Tuning a nanobody against an Ammoniphilus NlpC/P60 domain-containing protein

The starting design was a 123-residue nanobody that sat against its target, an NlpC/P60 domain-containing protein from Ammoniphilus, mainly through CDR2 and CDR3. All structures and binding effects here were computed, and none was measured in a lab.

Target: MASRSSQMMDQRLTSAINSGLGVPYRYGGATMSGFDCSGYTSHVYSQLGVKLPRDSRSQYNVGQSVSMSEMEKGDLIFFDTGGGRITHVGIYVGNNRMAHAPSSGGKSRIDSLDWYKKNYRIAGVKRVL

Starting nanobody: QVQLQESGGGLVQAGGSLRLSCAASERNIELYTVGWFRQAPGREREFLAQISGLRGRTYYAESVKDRTTISRDNAKNTVYLEMNNLNADDTGIYFCAARDVISGNSRGLYDYWGQGTQVTVSS

Here is the predicted structure of the unmutated complex.
Amino acid sequence: MASRSSQMMDQRLTSAINSGLGVPYRYGGATMSGFDCSGYTSHVYSQLGVKLPRDSRSQYNVGQSVSMSEMEKGDLIFFDTGGGRITHVGIYVGNNRMAHAPSSGGKSRIDSLDWYKKNYRIAGVKRVL
Amino acid sequence: QVQLQESGGGLVQAGGSLRLSCAASERNIELYTVGWFRQAPGREREFLAQISGLRGRTYYAESVKDRTTISRDNAKNTVYLEMNNLNADDTGIYFCAARDVISGNSRGLYDYWGQGTQVTVSS
């Protein structure tokens, strides 16, 4: 049986994730006028009272490392999109999906991880919740 | 920076229970991992249990997990340790400790420590 504290946290997390969806991508952005990848994750976590570092490389240094098979909603997923270094971050939302602000254009959204697993290296997963 | 104060120690008979409190100076204890440790005379400090983060995730040392409960009351900004079926090997000073949930390399490294509270188990 899930605790009431855990249940309330899941509701808060879902609300925070959703509050930042549909926002245009903007390099250097961390507000509702536009997000980059780590700006989106920072926005979501700030709604929960957690202040993440501003850039994705610094965010990779927070929290506890978690294997991909043990990912839970709220975990931060970090990617190397081709340069041998962290270039992207999103928030796992369960069911092989993540919430993120992709630099390829468009708006912050929830995507299946399938394409990202196939085309990029997952550098790691970090847990702060 | 958080300050921690333990209470609830004292003399307990073998077979009895301890119930310790760790009160924090900050109102945001859920942004920390809070752990309980103990140290018997002449021995190394031993991890017992921790409770962490907004989800209140718990982790217990294997040696005590069958008789130990860690819990948290966010409104009172307090973490509790309950341990049952005490024996003489449970005698020692019990400490609570904390680290920020965003701190990297989090296992075994705690930044803030309480003064400790003595628990003595009579045989």

With each chain numbered sequentially, the binder's CDR2 laid Leu54 and Arg55 over target Met9 and Leu129, while its Arg57 paired with target Glu72. In CDR3, Ile102 and Ser103 hydrogen-bonded to target Gly63, backbone to backbone. In CDR1, Leu31 rested on target Gly49. Every change below was made in the nanobody, on the best design so far, which I call the current lead.

The first variant was I102Y, replacing an isoleucine that lay against target Val62. There was reason to expect this change to make binding much weaker. No reliable bound arrangement emerged, so I can only infer that the ring was too bulky for a spot where the two backbones meet.

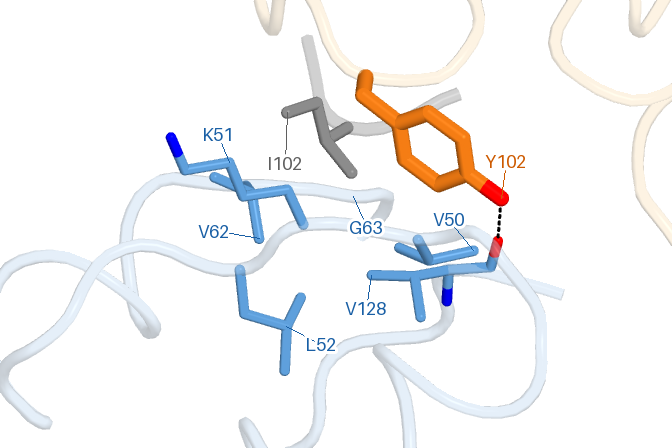
I102Y near target Val50, Val62, Gly63 and Val128, with the old side chain gray, the new one orange and target residues blue. Only one of the repeated predictions is pictured each time, with dashes for its possible hydrogen bonds; the text goes by what most predictions agree on, which may be fewer bonds.

R57Y replaced the arginine that formed a salt bridge with target Glu72, leaned on Arg127 and Leu129, and hydrogen-bonded to the Leu129 backbone. For binding, it was predicted to be strongly detrimental. The nanobody could not be placed with confidence. The salt bridge probably outweighed any repulsion from target Arg127, and a neutral ring cannot supply it.

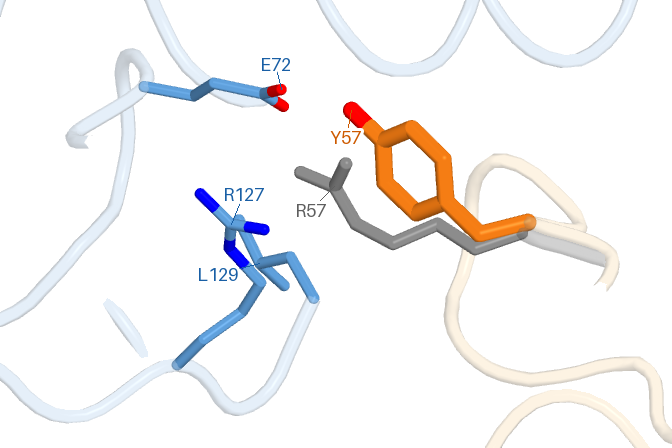
R57Y laid onto the earlier design's pose, beside target Glu72, Arg127 and Leu129.

N28T and I102T came together. Asn28 in CDR1 had no lasting contact, while Ile102 met target Val62 and Gly63. My guess from the modelling was that the pair left binding about unchanged, and the starting design remained the current lead. Thr28 stayed clear of the target, and Thr102 kept the isoleucine's contacts, perhaps because threonine shares its branching near the backbone.

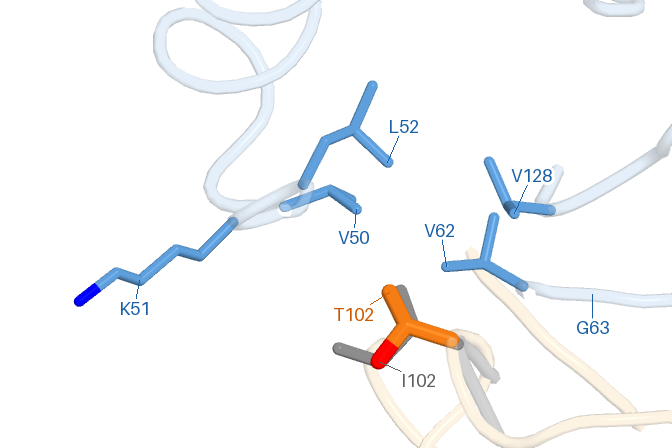
I102T beside target Val50, Val62, Gly63 and Val128.

Next were L54F and G104E. Leu54 sat against target Met9, Leu48 and Leu129, and Gly104 in CDR3 grazed target Asn61 and Gly63. One would have expected this variant to bind more weakly than the current lead. Phe54 added target Arg12 and Glu104 brushed target Lys126, but binder Arg55 came off Met9. The ring may have crowded its neighbor, or CDR3 may have needed glycine's flexibility.

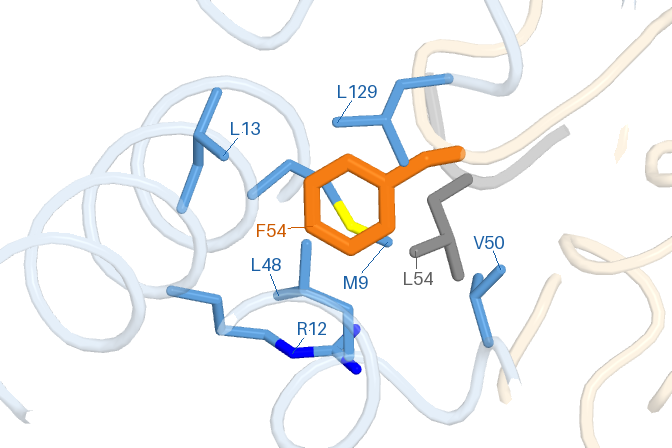
L54F among target Met9, Arg12, Leu48 and Leu129.

V101Q and I102N altered adjacent CDR3 residues, the valine that skimmed target Gly63 and Val128 and the isoleucine on target Val62. Versus the current lead, this variant was probably the far weaker binder, going by the prediction. It had no dependable pose. Amides are costly to bury without hydrogen-bond partners, so either could have suited this greasy patch poorly.

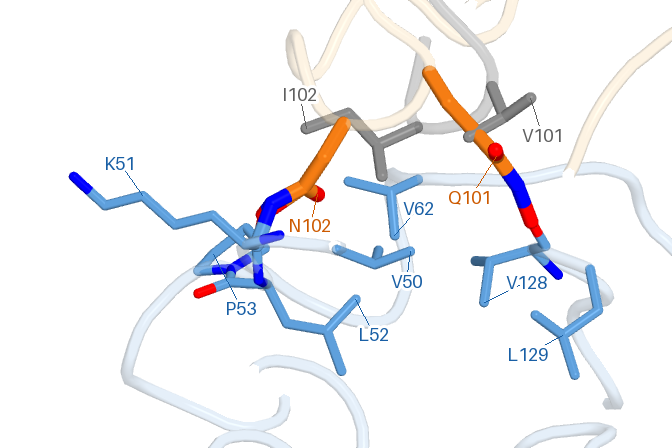
V101Q and I102N near target Val50, Val62, Val128 and Leu129.

I102L and N105K changed that same isoleucine on target Val62, plus a CDR3 asparagine with no persistent contact. There was reason to expect stronger binding, and this variant became the current lead. Leu102 kept the Val62 contact and Gly63 bond while also reaching target Val50 and Val128. Lys105 found no steady partner. Leucine branches farther out and probably filled the valine cluster better, though neither change was tested alone.

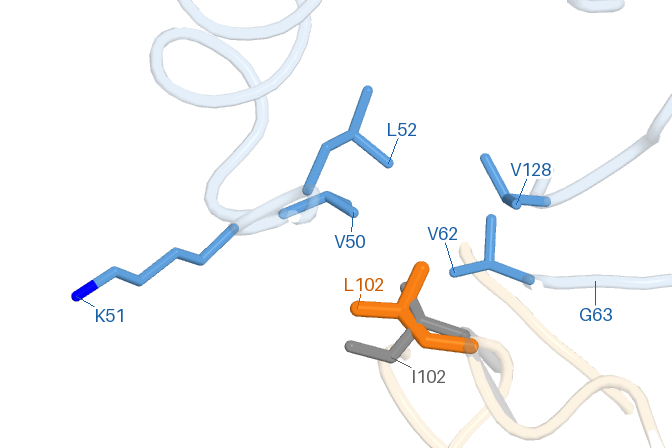
I102L beside target Val50, Val62, Gly63 and Val128.

L54F was then paired with L102Q. Leu54 touched target Met9, Leu48 and Leu129, and Leu102 occupied the valine cluster. The combination was computed to be highly detrimental to binding. No convincing complex formed in the model. I suspect the polar amide among the valines, although the phenylalanine may have contributed.

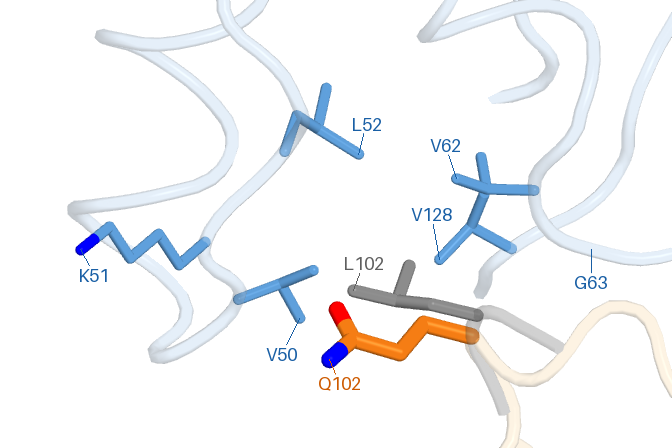
L102Q beside target Val50, Val62, Gly63 and Val128.

R107K swapped a CDR3 arginine that lay along target Gln64. My guess, based on the prediction, was that binding stayed about the same, and the change was not kept. Lys107 only grazed Gln64, suggesting that close packing there mattered little.

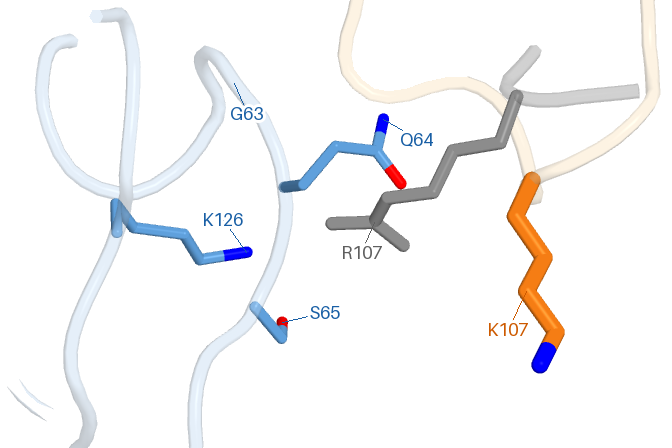
R107K near target Gly63, Gln64, Ser65 and Lys126.

R55Y and L102F came next. Arg55 covered target Met9 and Leu129, formed a salt bridge with Asp10 and bonded to the Lys73 backbone, while Leu102 sat among the target's valines. One would have expected this variant to bind far more weakly than the current lead. Its placement was too uncertain to read contacts from, and this result alone could not say which ring was responsible.

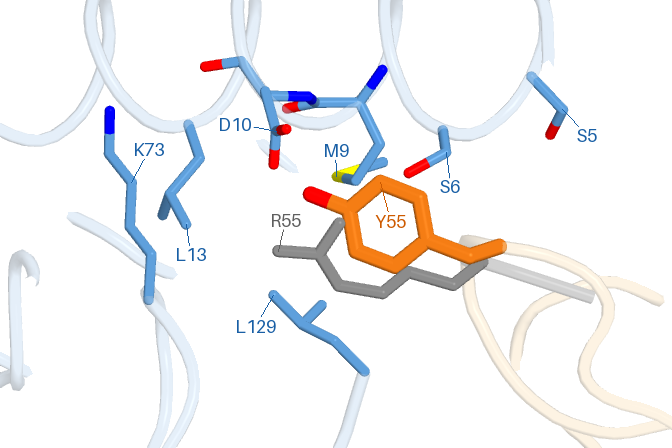
R55Y laid onto the earlier design's pose, near target Met9, Asp10, Lys73 and Leu129.

R55Y was also tried alone, replacing the same arginine on target Met9, Asp10, Lys73 and Leu129. Versus the current lead, it was predicted to be the stronger binder, and it was carried forward. Tyr55 lay against Met9, Asp10 and Leu129, hydrogen-bonded to Asp10 and made a backbone bond with Leu129. A broad ring with a polar tip apparently repaid the lost salt bridge. This also pointed to L102F as the previous variant's problem, echoing I102Y.

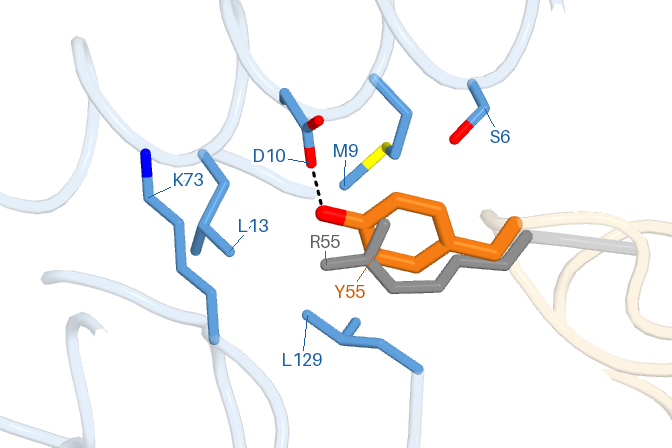
R55Y near target Met9, Asp10, Leu13 and Leu129.

L31H changed the CDR1 leucine, which by now only skimmed target Gly49 and Val50. There was reason to expect it to make binding weaker. His31 actually settled more closely on Gly49, so the contacts did not explain the loss.

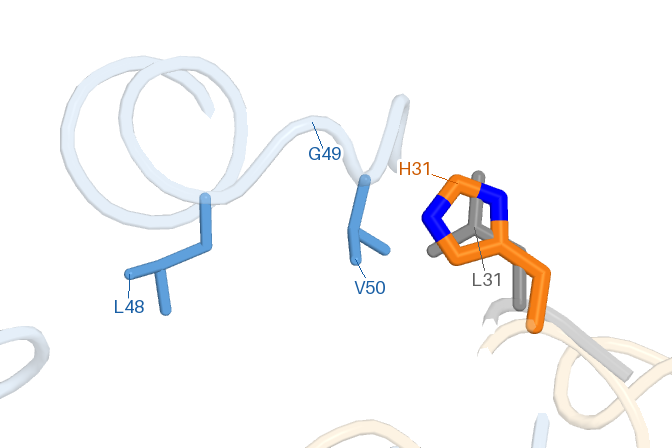
L31H beside target Leu48, Gly49 and Val50.

L54F and Y55L moved the aromatic ring along CDR2. Both old residues touched target Met9 and Leu129, and Tyr55 also bonded to Asp10. For binding, the pair was modelled as roughly neutral, and it was not kept. Phe54 added target Arg12, Leu48 and a backbone bond with Leu129, Leu55 traded target Asp10 for Leu13, and binder Arg57 gained a bond to the target's Lys73 backbone. These gains may have offset the lost Asp10 bond.

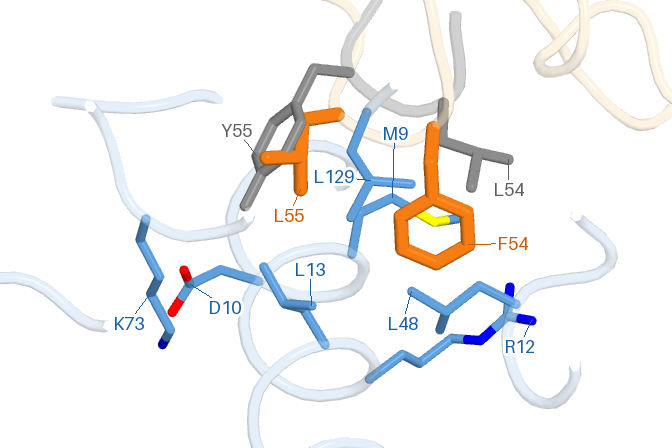
L54F and Y55L among target Met9, Asp10, Arg12, Leu13, Leu48 and Leu129.

L31R put a long, charged side chain where the leucine brushed target Gly49 and Val50. My guess from the computation was that it weakened binding greatly. Arg31 held no lasting contact, perhaps because that uncharged stretch of loop offered it no partner.

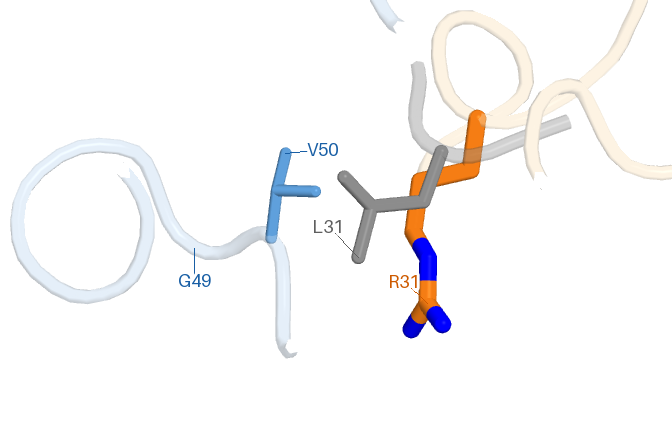
L31R beside target Gly49 and Val50.

L31S put a small, polar side chain at the same light contact with target Gly49 and Val50. One would have expected this variant to bind much more weakly than the current lead. Ser31 lost touch with the target, though binder Tyr55 picked up target Leu13. Leucine may have provided nonpolar cover or shaped CDR1, since its faint contacts hardly accounted for so large a drop.

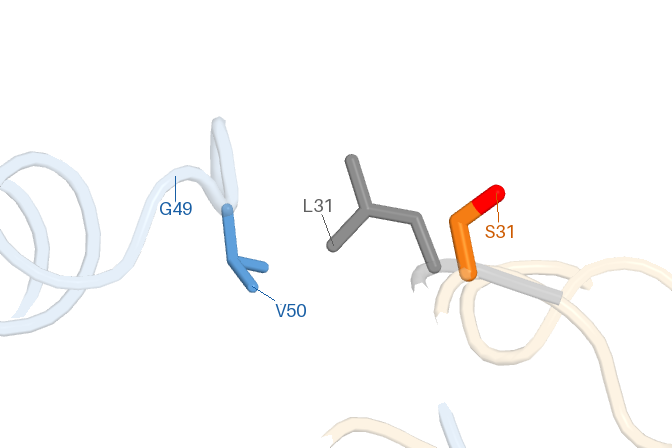
L31S beside target Gly49 and Val50.

V101I lengthened the CDR3 valine that just reached target Gly63 and Val128. Versus the current lead, this variant was probably the stronger binder, as modelled, and the change was kept. Ile101 rested properly on Val128, its extra carbon likely closing a gap. Binder Glu30 in CDR1 also gained a salt bridge with target Arg12, possibly through a small shift in seating.

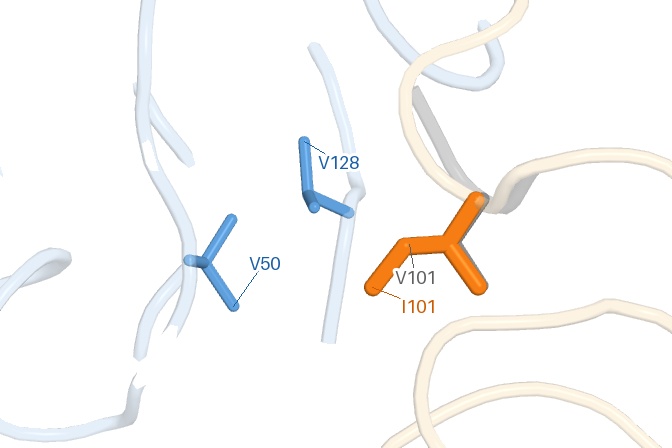
V101I beside target Val50 and Val128.

The best design overall carried R55Y, V101I, I102L and N105K. It was predicted to bind far better than the start, with a confidently modelled interface.

Final nanobody: QVQLQESGGGLVQAGGSLRLSCAASERNIELYTVGWFRQAPGREREFLAQISGLYGRTYYAESVKDRTTISRDNAKNTVYLEMNNLNADDTGIYFCAARDILSGKSRGLYDYWGQGTQVTVSS

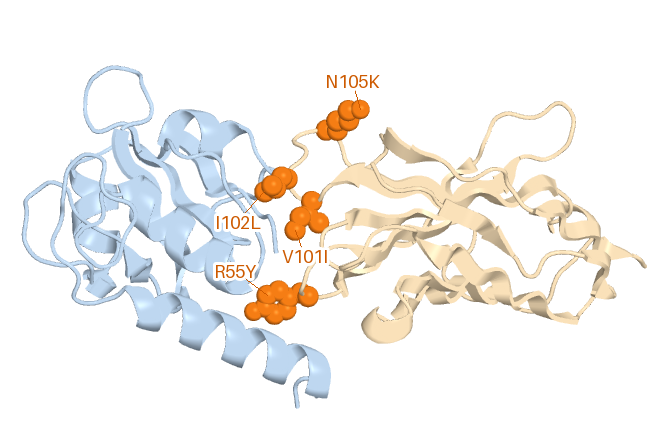
The final complex, with the target pale blue, the binder pale orange and side chains that differ from the start as orange spheres.

Against this target, the predictions favored covering two hydrophobic patches. At target Val50, Val62 and Val128, they preferred medium-sized aliphatic side chains, binder Ile101 and Leu102, with the backbone of residues 102 and 103 bonded to target Gly63. Threonine appeared tolerable at 102, but every variant with a ring or an amide there fared far worse. At target Met9 and Leu129, they favored binder Leu54 beside Tyr55, which could also hydrogen-bond to target Asp10, although Phe54 with Leu55 did about as well.

Around those patches, the predictions favored keeping binder Arg57 opposite target Glu72, and the best design also paired binder Glu30 with target Arg12. Binder position 107 accepted either arginine or lysine. They argued against tyrosine at 57 and against polar or charged replacements for binder Leu31, however lightly it seemed to touch the target.